A phenylalanine on one of the strands of large ribosomal subunit protein bL21 is the landmark of this binding site. Around it lie aliphatic side chains, a tyrosine and a loop carrying aspartates. The binder is a 71-residue helical miniprotein. All structures here are modeled, and every verdict on binding is a prediction drawn from those models.

Target sequence: MYAIIETGGKQYRVQEGDILEVEKLGCEAGSVYSFDKVLAVAKDDGTVDFGKPYLKDVKVDAKVLEHGKGKKIIVFKYKPKKNERKKRGHRQPFTRVQIEKIM

Starting binder: DEARVIREIRSTIRMARRMLRGEVGEPTLQAIEILAEFLKEQARGSRRAQRLIAELERLIERLRRAIAAMQ

A model of the two together, with the target as the first chain:
């Protein structure tokens, strides 16, 4: 059984026990965070339930393991007029979580 | 396991066809696209699953065009 969740404008396929890095969450490490934007659930029998856009009575609980910053990335804006690229060093904040329960 | 992946692909195809026919509300096409990408990865070891993925990708393209035409 797995779910498709949406957080930080990105989508993730998750199942219980998965560890993943998502956009930084506003909660403390060690707490349990509940993802409530669930787009789909694929059940063990192979049936898939899809939300409109989210499944109303489905939540995904995750243990918040840590907050951090990723590798330095170069953020630039491609300009149609060919005369400008803005280049900035940036480390993307993230939250590492472990999926505990899909319900 | 291959059988489960095939069932998941078929379930997704059925939803995509229902959306094309207007039989359901608007499930997120985004959710179908995302699941199709994951299922394609799982299908690499199965020609049967790969054929079903190809069908699903054609249905997704039809849905994209239909949605674009409504805008």
């Amino acid at each position: 059984m797995y779910a498709i969740i949406e957080t930080g404008g990105k989508q993730y396929r998750v199942q219980e026990g998965d560890i993943l890095e998502v956009e930084k969450l506003g909660c403390e490490a060690g707490s349990v965070y509940s993802f409530d934007k669930v787009l789909a659930v694929a059940k063990d029998d192979g049936t898939v339930d899809f939300g409109k856009p989210y499944l109303k009575d489905v939540k995904v609980d995750a243990k918040v393991l840590e907050h951090g910053k990723g590798k330095k990335i170069i953020v630039f804006k491609y300009k149609p007029k060919k005369n400008e690229r803005k280049k900035r060093g940036h480390r993307q904040p993230f939250t590492r979580v472990q999926i505990e329960k899909i319900m | 396991d291959e059988a489960r992946v095939i069932r998941e692909i078929r379930s997704t195809i059925r939803m995509a066809r229902r959306m094309l026919r207007g039989e359901v509300g608007e499930p997120t096409l985004q959710a179908i696209e995302i699941l199709a990408e994951f299922l394609k990865e799982q299908a690499r070891g199965s020609r049967r699953a790969q054929r079903l993925i190809a069908e699903l990708e054609r249905l997704i393209e039809r849905l994209r065009r239909a949605i674009a035409a409504m805008q």

At the start, binder helix 1 runs along target residues D45, G46, V48 and F50, the landmark phenylalanine. Helix 2 covers target Y2, I4, Q11, R13 and L39 and also reaches F50. Each mutant is built on and compared with the template, meaning the best design so far. Replacements always refer to the binder.

## Mutant 1

S11->V/T12->Y ranks far lower than the template. In helix 1, S11 hydrogen bonds to the backbone of target V48, and T12 rests on target F50. Valine has no hydroxyl for that bond and tyrosine needs much more room, so either could be responsible. The mutant has no reliable pose from which to read new contacts.

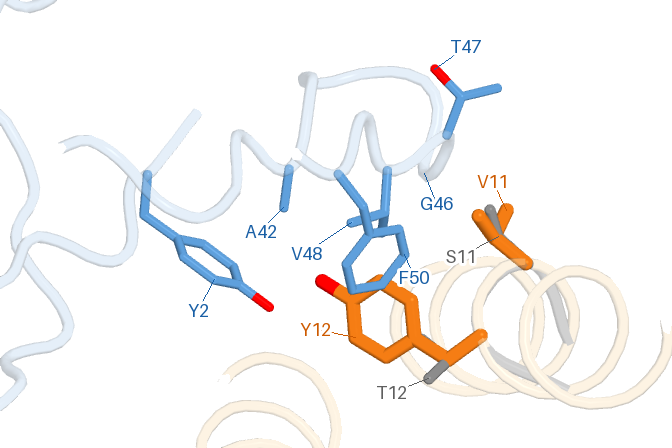
S11->V/T12->Y laid onto the template's pose near target Y2, V48 and F50, with old side chains gray, new ones orange and target residues blue. Dashes in these pictures mark polar contacts in a single prediction; the text follows the consensus of the predictions, so the two can differ.

## Mutant 2

E8->T scores about level with the template. The helix 1 glutamate hydrogen bonds to target Y2 and packs against Y2, G46 and V48. The shorter threonine gives up Y2 and V48 but hydrogen bonds to the G46 backbone, while binder R4 gains a salt bridge to target D44. These gains may offset the losses. E8 stays.

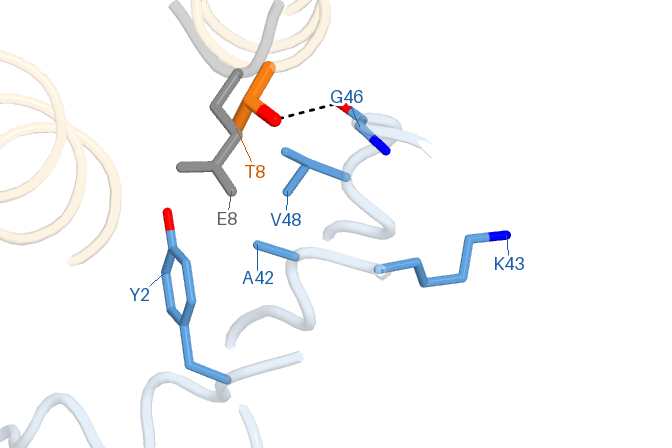
E8->T with target Y2, G46 and V48.

## Mutant 3

With R4->H/I32->K, the design scores far below the template, and no dependable pose emerges. R4 in helix 1 only grazes target D44 and G46, whereas I32 in helix 2 packs against target F50. Putting a charge into that hydrophobic contact is the likelier problem, though the pair cannot be separated.

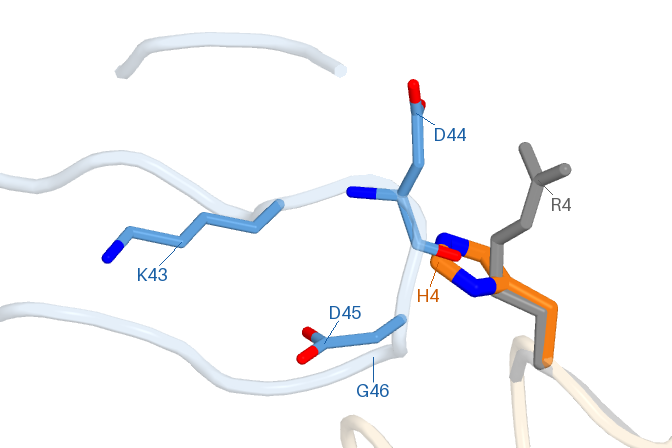
R4->H laid onto the template's pose beside target D44, D45 and G46.

## Mutant 4

T12->Y/P27->L is expected to be a much weaker binder. Y12 keeps the contact with target F50, adds V48 and hydrogen bonds to Y2. L27 reaches target L39 from helix 2, where proline had no steady partner. However, binder L35 loses target V48 and F50, and binder I34 loses target I4, which L35 now touches. Both mutants containing Y12 fare badly, suggesting that the ring crowds helix 2, although it is never tested alone.

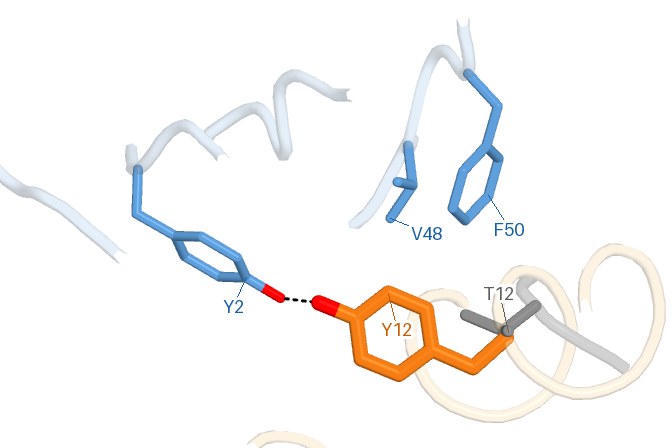
T12->Y among target Y2, V48 and F50.

## Mutant 5

R7->N/I34->W ranks lower. In helix 1, asparagine preserves arginine's hydrogen bond to the target D45 backbone and its packing on G46. In helix 2, tryptophan keeps isoleucine's contacts with target I4 and Q11 and adds R13, but neighboring L35 loses target V48. The bulky indole is the more plausible cause, since position 7 keeps its contacts.

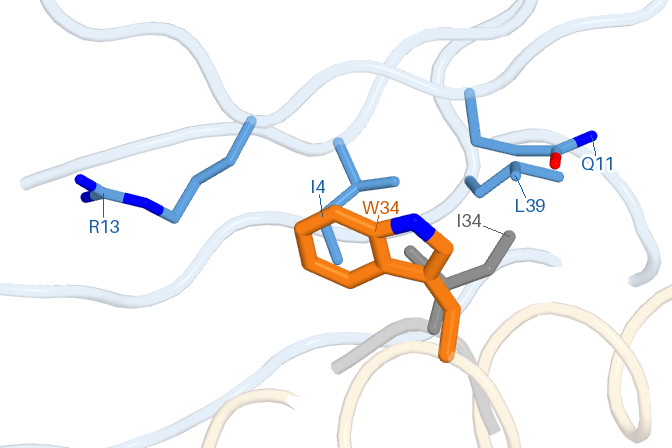
W34 from I34->W, with target I4, Q11 and R13.

## Mutant 6

M15->Y/F38->Y scores above the template and takes its place. Y15 in helix 1 packs against target F50, as methionine did. At position 38 in helix 2, phenylalanine touched only target R13, while tyrosine also reaches Y2. A ring with a polar tip plausibly suits those partly polar neighbors, though the gain belongs to the pair. Binder L35 also trades target V48 for I4, so losing V48 need not be harmful in itself.

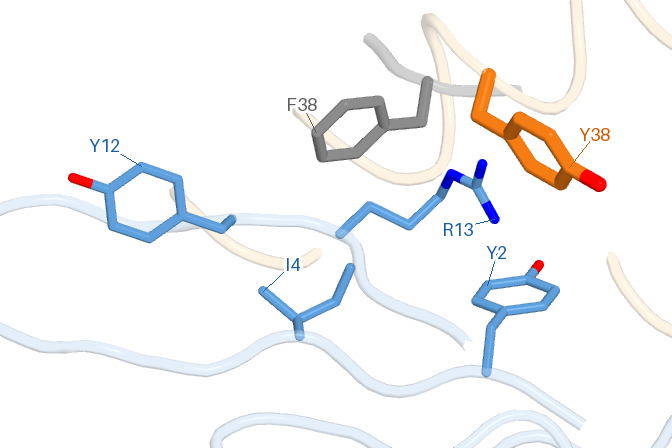
F38->Y beside target Y2 and R13.

## Mutant 7

A31->S is predicted to be a weaker binder. This helix 2 alanine tucks against target I4 and L39, whereas serine only brushes L39 and F50. A hydroxyl probably sits poorly among hydrocarbon side chains, where it gives up water without finding a hydrogen bonding partner.

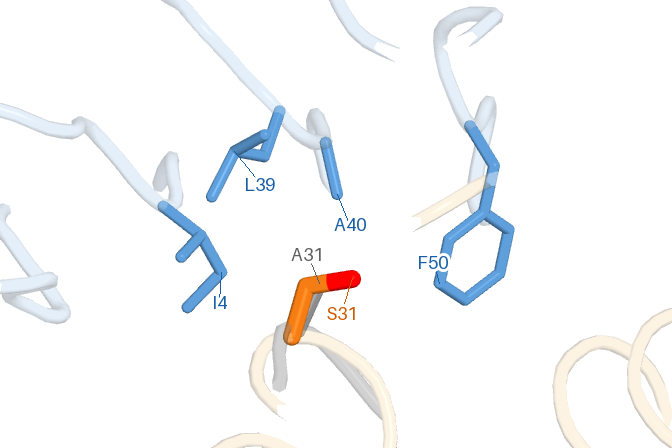
A31->S facing target I4, L39 and F50.

## Mutant 8

Q30->L/Y38->R ranks far below the template. In helix 2, Q30 hydrogen bonds to target Q11, which leucine hardly reaches. R38 loses tyrosine's contact with target Y2 and brings a positive charge close to target R13. Helix 1 loosens too, with binder R4 and E8 losing contacts at target D44, G46 and V48. Charge repulsion and the missing hydrogen bond may both contribute.

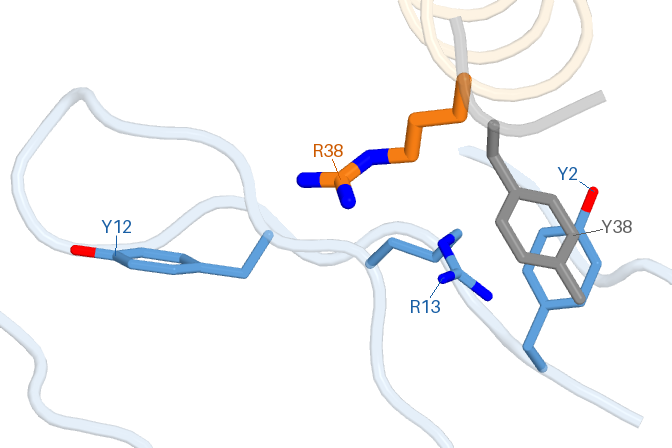
Y38->R next to target Y2 and R13.

## Mutant 9

Y38->W/L39->F leaves the ranking essentially unchanged. Tryptophan packs against target Y2 and R13 just as tyrosine does, and binder position 39 only skims Y2 with either side chain. The extra aromatic bulk finds no new partner, and the template keeps Y38 and L39.

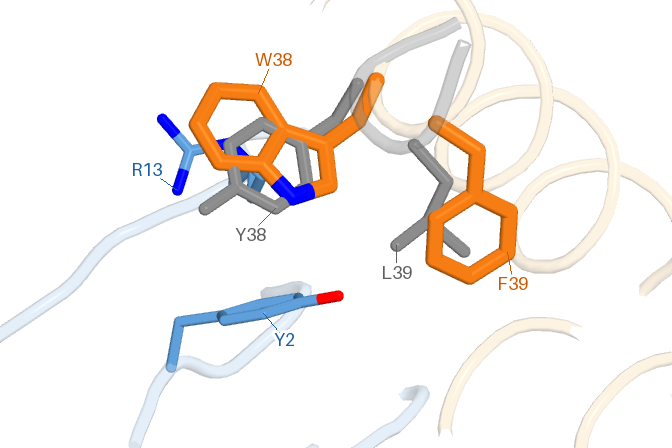
Y38->W/L39->F with target Y2 and R13.

## Mutant 10

Y15->M/T28->I ranks higher and becomes the template. Position 15 returns to methionine and still contacts target F50. Near the start of helix 2, T28 only grazed target G51 and P53, while isoleucine packs against F50 and P53. Binder R4 loses its contact with target D44. The new hydrophobic packing is the likely source of the gain, though the reversion may contribute.

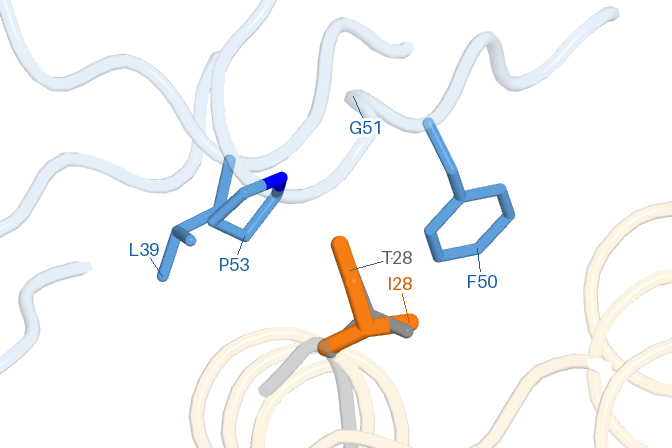
T28->I near target F50, G51 and P53.

## Mutant 11

P27->K is expected to be a stronger binder and is carried forward. Proline by now rests on target P53. Lysine keeps that contact, adds target L39 and Y54, and forms a salt bridge with target E6. Its two-part structure appears to suit the spot: the hydrocarbon stem lies along nonpolar surface while the amine reaches an acid.

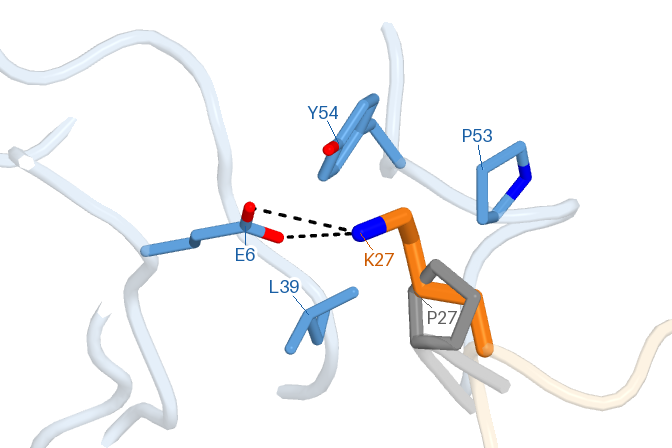
P27->K with target E6, L39, P53 and Y54.

## Mutant 12

G25->L scores above the template and replaces it. Glycine, in the loop between the binder's helices, had no steady contact, but leucine packs against target K52, presumably along its aliphatic stem.

The surroundings adjust as well. Binder S11 regains its hydrogen bond to the target V48 backbone, binder I32 returns to target F50, and I28 takes over target L39 from K27. Binder R18 is also no longer close to the like charge of K52. The benefit may therefore come partly from better overall seating.

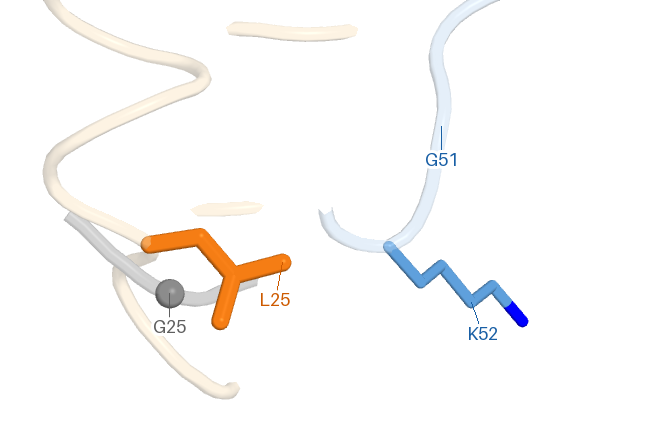
G25->L beside target G51 and K52.

## Mutant 13

M15->A ranks about the same as the template. Alanine still touches target F50, as both methionine and tyrosine do, so a long side chain seems unnecessary here. With no gain, M15 is retained.

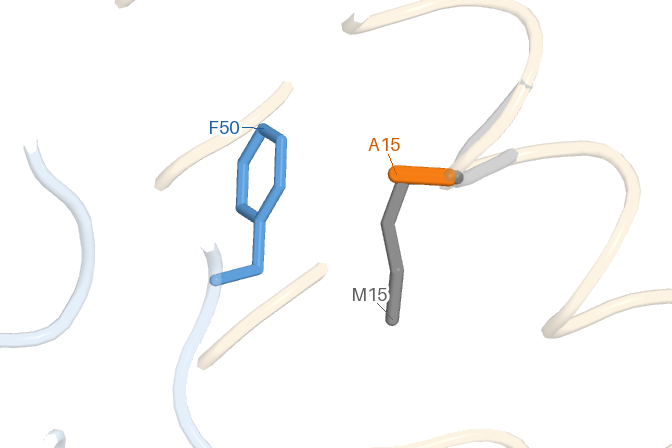
M15->A next to target F50.

## Mutant 14

Reversing the charge with E8->K makes no appreciable difference to the score. Lysine loses glutamate's contacts with target Y2, including the hydrogen bond, but packs against A42, G46 and V48 and keeps the main-chain hydrogen bond to G46. Neither the negative charge nor the bond to Y2 looks essential. The template keeps E8.

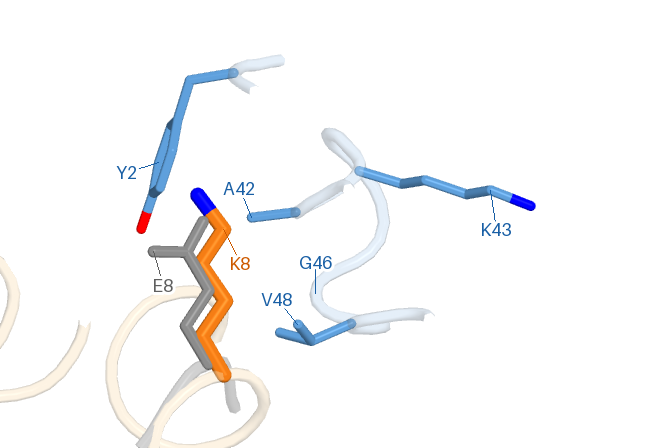
E8->K among target Y2, A42, G46 and V48.

## Mutant 15

T12->A/L35->I scores on a par with the template and is not adopted. Alanine only brushes target F50, where threonine packed against it. Isoleucine retains leucine's contacts with target I4 and F50 but loses Y2. Modest trimming seems tolerable while position 35 still covers the hydrophobic center.

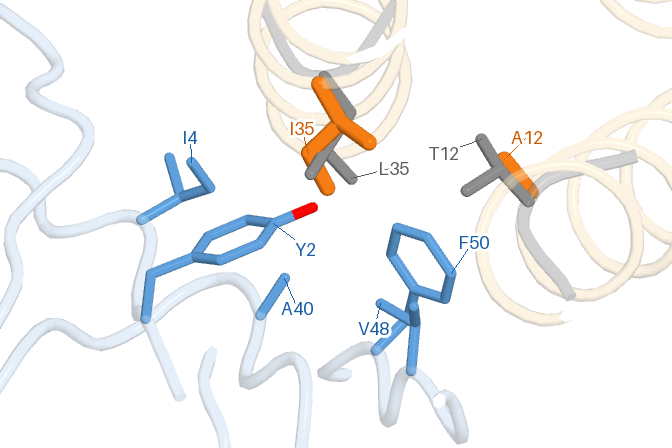
T12->A/L35->I with target Y2, I4 and F50.

## Mutant 16

R7->S ranks neither higher nor lower to any real degree. Serine still packs against target G46 and hydrogen bonds to its backbone, whereas arginine bonded to that of D45. A small polar residue apparently serves as well as a long charged one. R7 remains.

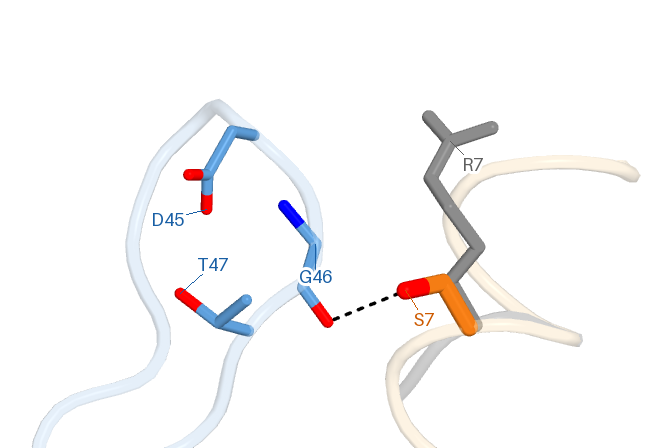
R7->S beside target D45 and G46.

## Mutant 17

For L35->M, predicted binding is about equal to the template's. Flexible methionine keeps target Y2, I4 and F50 and adds V48. Binder E8 meanwhile loses V48, and binder R4 picks up target D44. This looks like a redistribution of packing, and leucine stays.

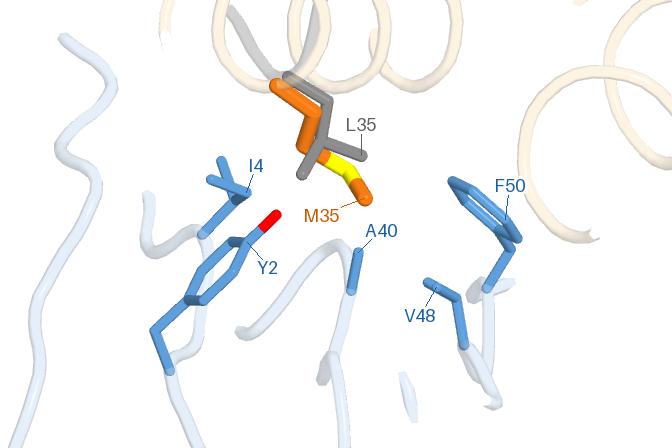
L35->M among target Y2, I4, V48 and F50.

## Mutant 18

R7->N, this time alone, scores about the same as the template and is not kept. Asparagine again reproduces the hydrogen bond to the target D45 backbone and the packing on G46. This supports I34->W as the cause of the drop in mutant 5, although the template has changed since then.

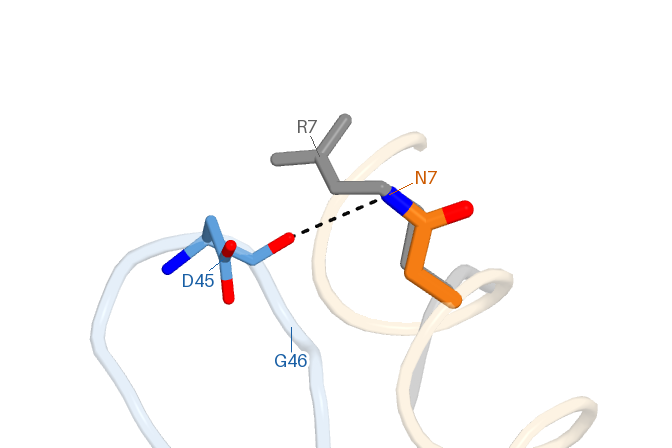
R7->N with target D45 and G46.

## Mutant 19

E8->S is expected to be a far weaker binder. The pose shifts: serine touches target V48 and hydrogen bonds to its backbone, but loses glutamate's contacts with Y2 and G46. Binder R7 and S11 lose their hydrogen bonds to the target backbone, while binder R4 and V5 move onto G46, with V5 also reaching V48.

Threonine and lysine both manage without the bond to Y2, so its loss is an unlikely explanation. Serine may simply offer too little nonpolar bulk to keep helix 1 in register.

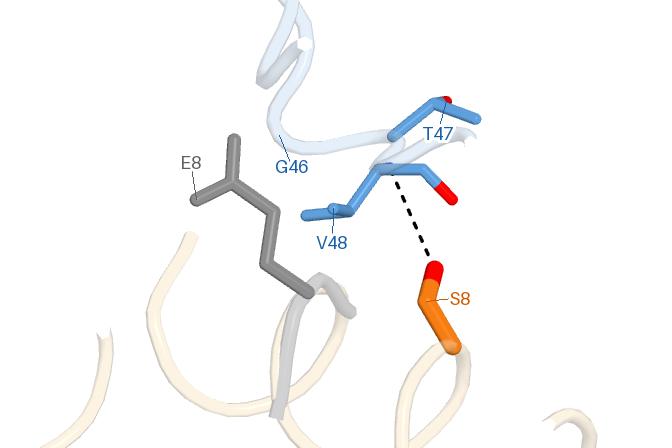
E8->S with the old binder laid onto the new pose, near target G46, T47 and V48.

## What the target wants

The best design is mutant 12, carrying G25->L/P27->K/T28->I/F38->Y. It ranks far higher than the starting binder, and its interface is modeled with confidence.

Final sequence: DEARVIREIRSTIRMARRMLRGEVLEKILQAIEILAEYLKEQARGSRRAQRLIAELERLIERLRRAIAAMQ

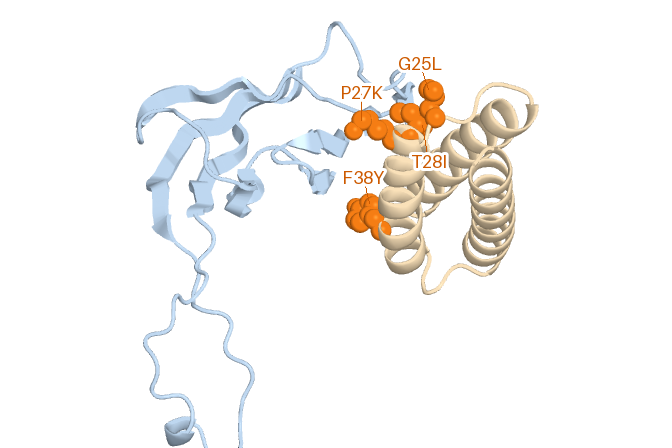
The final complex, with the target pale blue, the binder pale orange and side chains that differ from the start as orange spheres.

The predictions favor nonpolar coverage of target F50, I4 and L39, supplied mainly by binder I28, A31, I32, I34 and L35. Position 31 prefers alanine to serine, while 35 accepts other medium-sized hydrophobic residues. Around this center, they favor leucine at binder position 25 against target K52, lysine at 27 reaching target E6, and tyrosine or tryptophan at 38 against target Y2 and R13.

Helix 1 holds the target backbone at D45, G46 and V48 through binder positions 7, 8 and 11. Position 7 accepts arginine, asparagine or serine, position 8 accepts glutamate, threonine or lysine, and S11 is safest left in place. Binder positions 12 and 15 flank target F50 and tolerate alanine.

The clearest things to avoid are serines at binder positions 8 and 31. Evidence from paired replacements also argues, less firmly, against large rings at 12 or 34, positive charge at 32 or 38, and removing the hydrogen bonding groups at 11 or 30.